# Designing a nanobody against a HIT family protein

The surface that this nanobody covered on its target, a HIT family protein from Bacteroidota, consisted mostly of loops, with the end of a helix and a little strand alongside. It mixed proline, valine and tyrosine with many charged side chains.

Target sequence: MSEMSVTCPFCNLKGEIEIICETENCIAFYDGFPVNPGHALVIPKRHIANYFELSCEEIQEMQIVLRRVKGIIDERYHPDGFNIGVNVNEAAGQSVFHVHMHLIPRYKDDVENPKGGVRGVIPHKQKY

Starting nanobody: EVQLVESGGGLVQAGGSLRLSCVASGITSEIYLEAWYRQPPGNERDWVATITRVKTVLADSVKGRFTVSRDNAKNTLYLQMNSLEPEDTATYYCWDNSGGIWGQGTLVTVSS

All structures and binding changes here came from a computer model, and none was measured. Residues are numbered sequentially along each chain, without an antibody numbering scheme.

## 1. Y32→D and L33→E

With Y32→D and L33→E, the binder was predicted to hold the target far less firmly. In CDR1, Y32 had rested against the target's D110, V111 and E112, hydrogen-bonding to E112, while L33 had touched its P37, Y107 and D110. The variant had no reliable pose. Adding negative charges beside an acidic loop plausibly caused repulsion, though neither mutation was isolated.

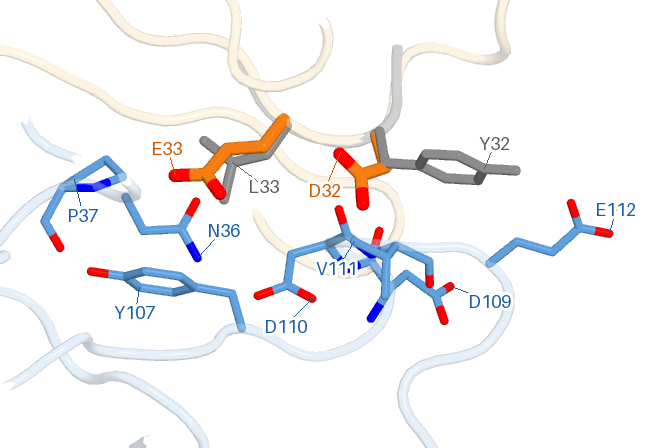
Y32→D and L33→E on the earlier pose near target P37, Y107 and D110–E112, with old side chains gray, new ones orange and target residues blue. Throughout, dashed lines are the polar contacts of just the one model drawn; the description keeps to bonds found in a majority of the models.

## 2. L33→M and R53→S

When L33→M and R53→S were modeled, the complex was destabilized, and its arrangement became uncertain. Methionine kept position 33 hydrophobic but lacked leucine's branched shape. R53, in CDR2, had only grazed the target's D109, yet its charge may have helped near that acid. Either mutation could have been responsible.

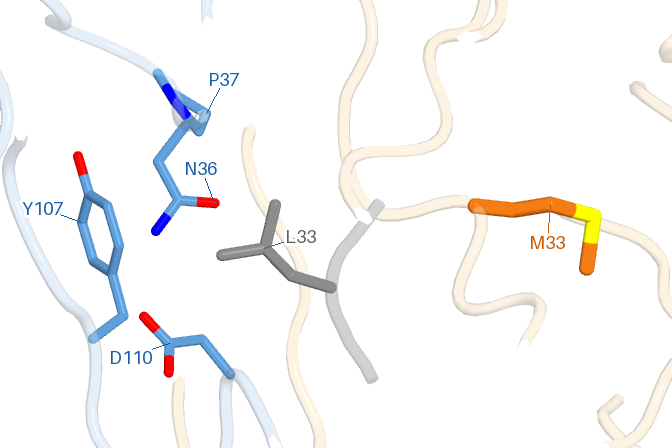
L33→M laid onto the earlier pose, beside target N36, P37, Y107 and D110.

## 3. L33→Q

The binder bearing L33→Q was predicted to perform about like the running best, and the mutation was not kept. Glutamine stayed against the target's Y107 and D110 but exchanged contact with P37 for a hydrogen bond to N36. The binder's T52 also gained contacts along target K108–D110. These gains may have offset the lost hydrophobic packing.

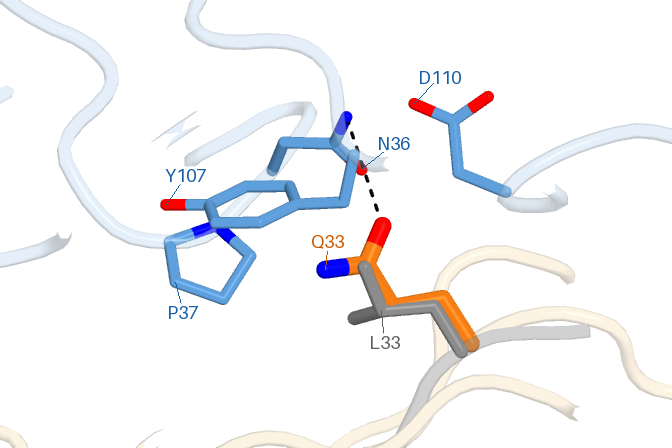
L33→Q with target N36, P37, Y107 and D110.

## 4. K55→P

Grafting K55→P onto the running best greatly loosened its predicted grip. This CDR2 lysine had formed a salt bridge with the target's D80 and a hydrogen bond to the backbone of its H78. Proline could supply neither and may also have distorted the loop. No dependable pose emerged.

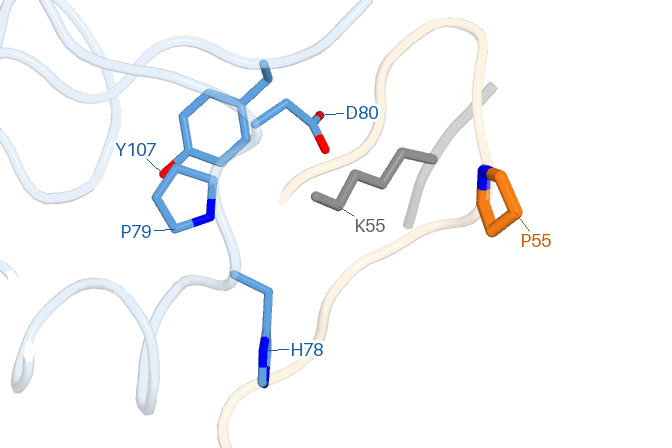
K55→P laid onto the earlier pose, near target H78, P79, D80 and Y107.

## 5. N97→F

The predicted effect of N97→F was much weaker binding. In CDR3, N97 had hydrogen-bonded to the backbone of the target's D110, and the variant could not be placed with confidence. Phenylalanine has no polar side-chain group and was probably too bulky so close to the target's main chain.

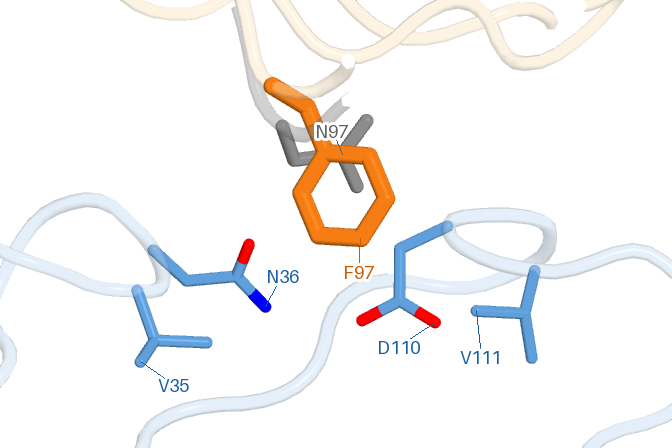
N97→F with target V35, N36, D110 and V111.

## 6. L33→N and W95→F

With L33→N and W95→F, the modeled hold on the target was far weaker, and the pose was unreliable. W95, in CDR3, had lain across the target's P34, V35, N36 and P37, with L33 also touching P37. A smaller ring and a polar replacement for leucine may together have left this largely nonpolar patch poorly covered.

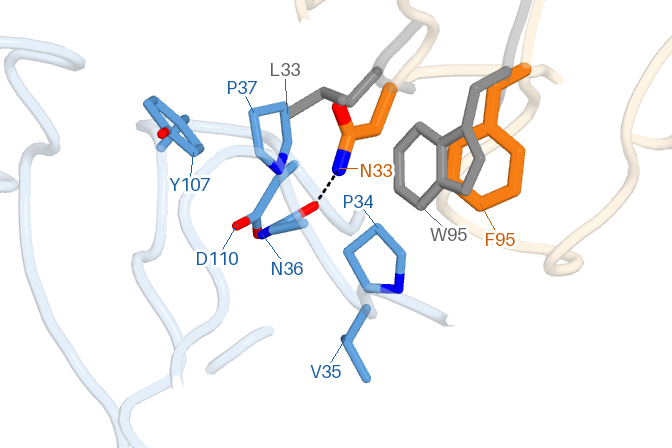
L33→N and W95→F around target P34–P37, Y107 and D110.

## 7. Y32→E and V54→P

Modeling Y32→E and V54→P strongly destabilized the complex, leaving no trustworthy pose. Glutamate replaced the ring that had lain along the target's D110–E112, while proline replaced a CDR2 valine that had touched its K108 and D109. Charge repulsion or a constrained backbone could each explain the result.

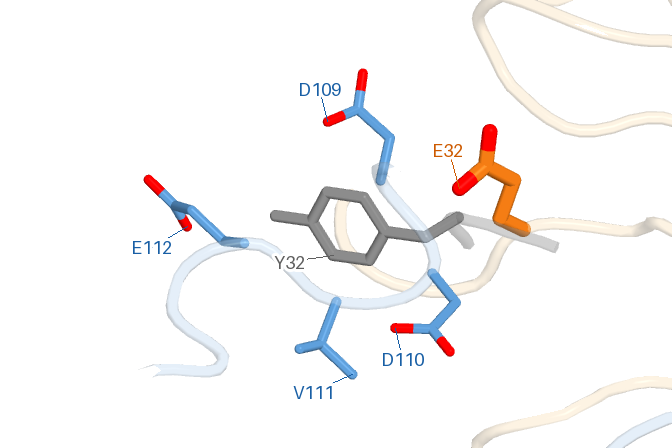
Y32→E laid onto the earlier pose, beside target D109–E112.

## 8. L33→F and V54→I

The binder bearing L33→F and V54→I fell far short of the running best in the prediction. Both positions stayed hydrophobic but grew, one facing the target's P37, Y107 and D110, the other its K108 and D109. Crowding was a reasonable suspect, although without a credible pose it could not be located.

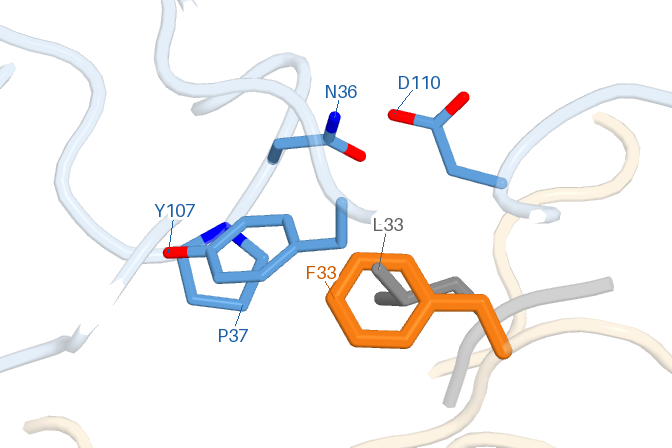
L33→F with target N36, P37, Y107 and D110.

## 9. E30→K and Y32→D

Adding E30→K and Y32→D improved the predicted grip, and this design became the running best. E30 had made no lasting contact, whereas K30 formed a salt bridge with the target's E112. D32 still touched target D110 and V111 but lost tyrosine's contact and hydrogen bond with E112. The binder's T50 gained contact with target Y107, and its T52 with K108 and D109.

Reversing the charge at position 30 may have compensated for the new acid at 32, but the two were not tested separately.

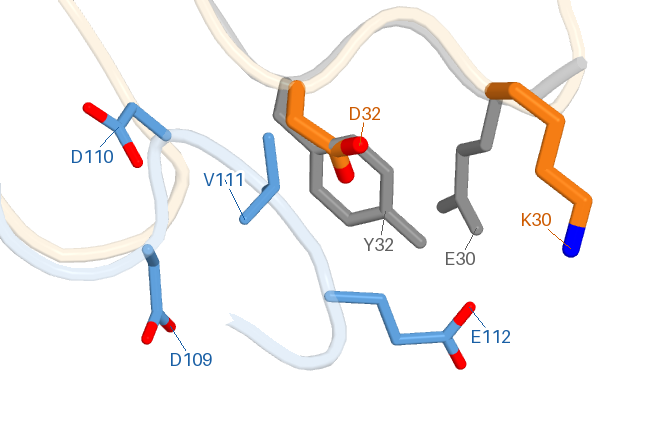
E30→K and Y32→D beside target D109–E112.

## 10. K55→R and V57→F

The expected effect of K55→R and V57→F was far weaker binding, with no convincing pose. K55 had lain against the target's Y107 while bonding to its D80 and H78 backbone, and V57 had also touched H78. Arginine preserved the charge, but its broader tip, the new phenyl ring or both may have fitted poorly.

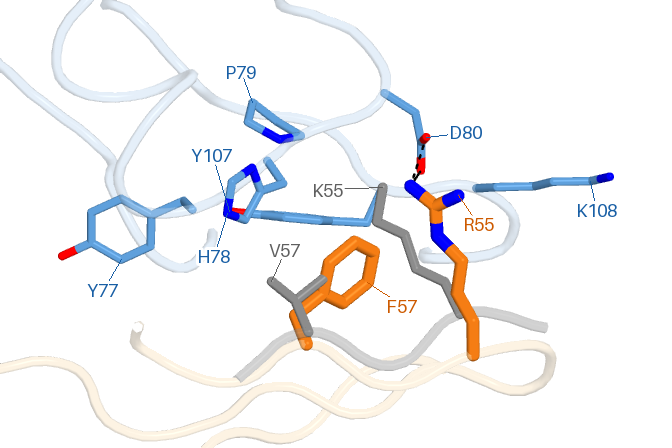
K55→R and V57→F near target Y77–D80, Y107 and K108.

## 11. V54→S

With V54→S, the binder held the target more firmly in the model, and the mutation was carried forward. Valine had merely leaned on the target's K108 and D109. Serine stayed against K108 and hydrogen-bonded to both its backbone and D109. A small hydroxyl-bearing side chain apparently suited this polar loop better than a hydrophobic one.

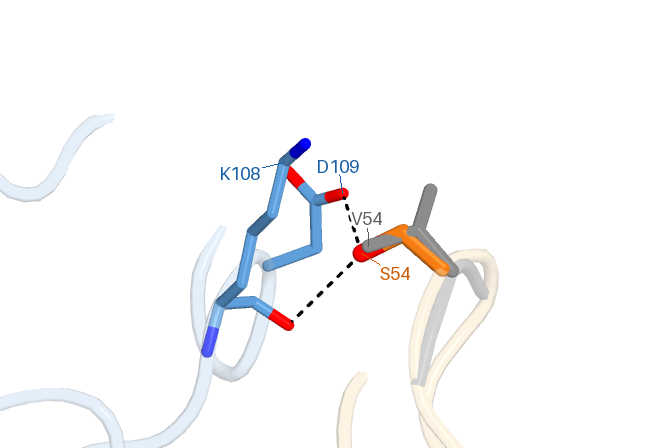
V54→S with target K108 and D109.

## 12. D32→Y and R53→K

When D32→Y and R53→K were modeled, the complex was stabilized, giving a new running best. The restored tyrosine regained its packing and hydrogen bond with the target's E112. K53 still touched target D109 but lacked the salt bridge that R53 had by then formed. Recovering tyrosine and removing an acid near the acidic loop plausibly outweighed that loss, though only the pair was assessed.

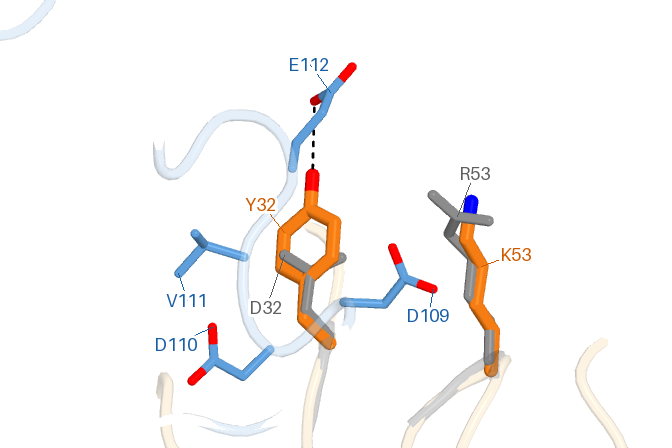
D32→Y and R53→K along target D109–E112.

## 13. L33→Q

This time, the binder bearing L33→Q was predicted to underperform the running best. Glutamine again kept the target's Y107 and D110 and lost P37, but now made no hydrogen bond to N36. The binder's N97 also lost its hydrogen bonds to target N36 and the D110 backbone. Its K30 regained a salt bridge to target E112, apparently too little compensation. A mutation that had seemed neutral in design 3 thus depended on its surroundings.

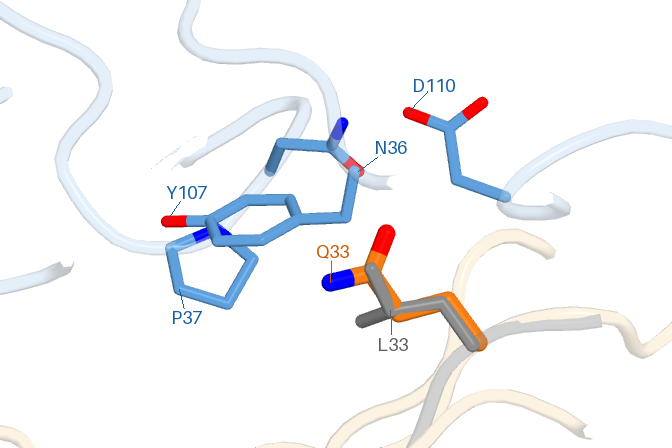
L33→Q with target N36, P37, Y107 and D110.

## 14. S29→Y and E34→M

Grafting S29→Y and E34→M onto the running best tightened its predicted grip, and both were kept. Neither CDR1 position touched the target consistently before or after, so the contacts did not explain the gain. A change in loop shape or the removal of a negative charge may have helped indirectly.

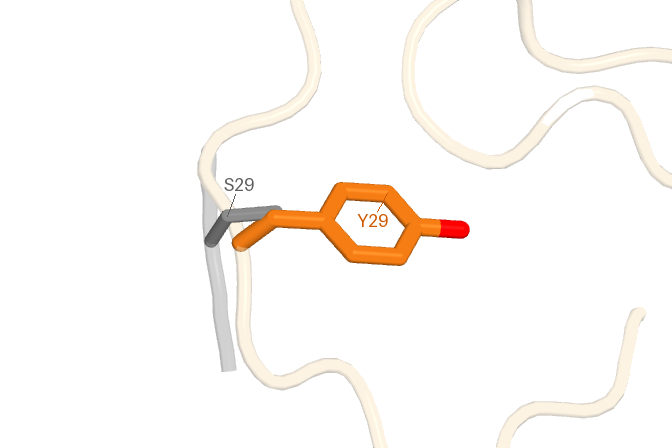
S29→Y, with no target residue close enough to be drawn.

## 15. L33→R and K53→H

The computed result of L33→R and K53→H was much weaker binding, and the pose was left in doubt. Although the target's D110 was nearby, arginine put a long, charged side chain where leucine had met its P37 and Y107. Histidine, meanwhile, would be mostly uncharged beside target D109. Either change could have hurt.

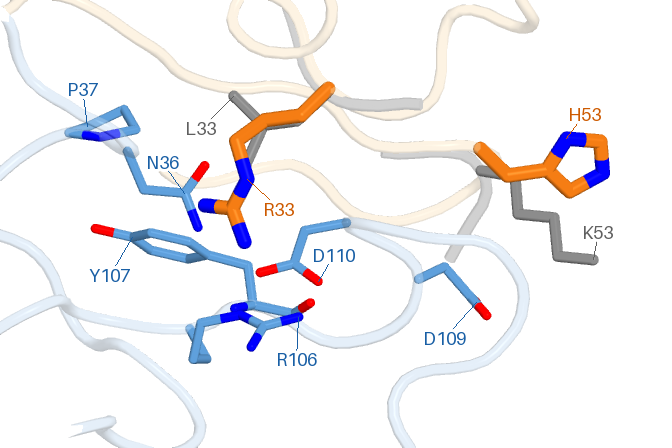
L33→R and K53→H laid onto the earlier pose, near target N36, P37, R106, Y107, D109 and D110.

## 16. S54→L and W95→T

With S54→L and W95→T, the binder's computed hold was far weaker. L54 touched the target's D109 but lost serine's hydrogen bonds and its contact with K108. T95 no longer made steady contact where tryptophan had covered target P34–P37. New contacts from binder Y32 to target D109 and binder E44 to target E16 did not make up for these losses.

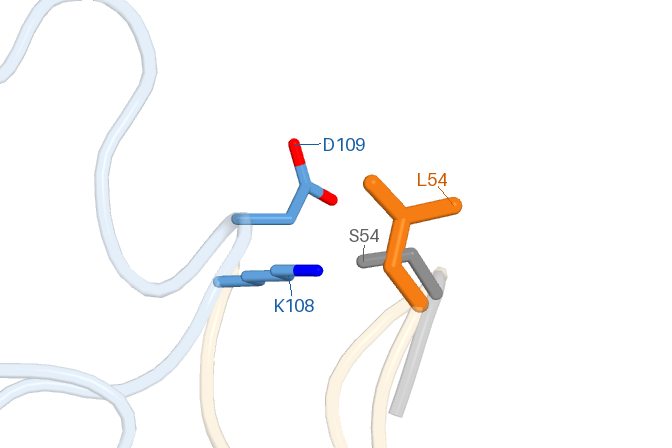
S54→L with target K108 and D109.

## The final design

Design 14 was the best overall, with a confidently modeled interface and far better predicted binding than the start. It carried S29→Y, E30→K, E34→M, R53→K and V54→S, with position 32 back at tyrosine.

Final nanobody: EVQLVESGGGLVQAGGSLRLSCVASGITYKIYLMAWYRQPPGNERDWVATITKSKTVLADSVKGRFTVSRDNAKNTLYLQMNSLEPEDTATYYCWDNSGGIWGQGTLVTVSS

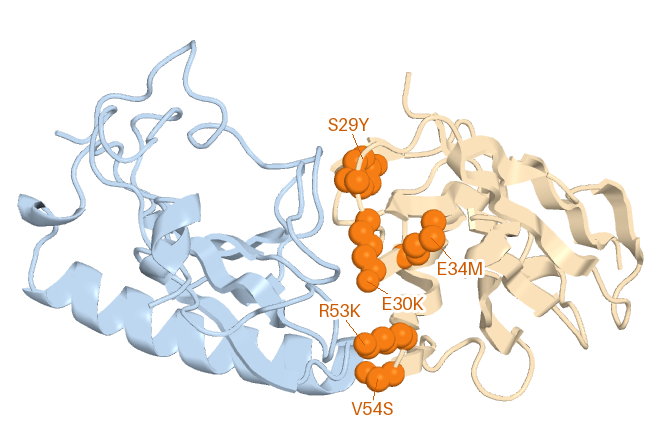
The final complex, with the target pale blue, the binder pale orange and the side chains that differ from the start as orange spheres.

## What this target wants

The predictions favored hydrophobic cover for the target's P34–P37 loop, supplied by the binder's W95 and L33. No replacement for L33 improved a design, and both designs with a smaller residue at 95 fared badly, although each carried another mutation. In the framework, binder W47 touched target P37 and Y77, and binder D46 paired with target R76, but neither was varied.

Along the target's K108–E112 loop, the models favored hydrogen-bonding side chains: a small serine at binder position 54, tyrosine at 32 and asparagine at 97, supported by T52. The winning designs also had positive residues at binder positions 30 and 53, though K30's salt bridge did not persist. Beside target H78 and D80, they retained lysine at 55 and a compact valine at 57.

The predictions argued against proline at binder position 55 and a bulky ring at 97. Less certainly, because the mutations came in pairs, they discouraged charge at 33, larger side chains at 54 and 57, and acids in CDR1 without a compensating positive charge.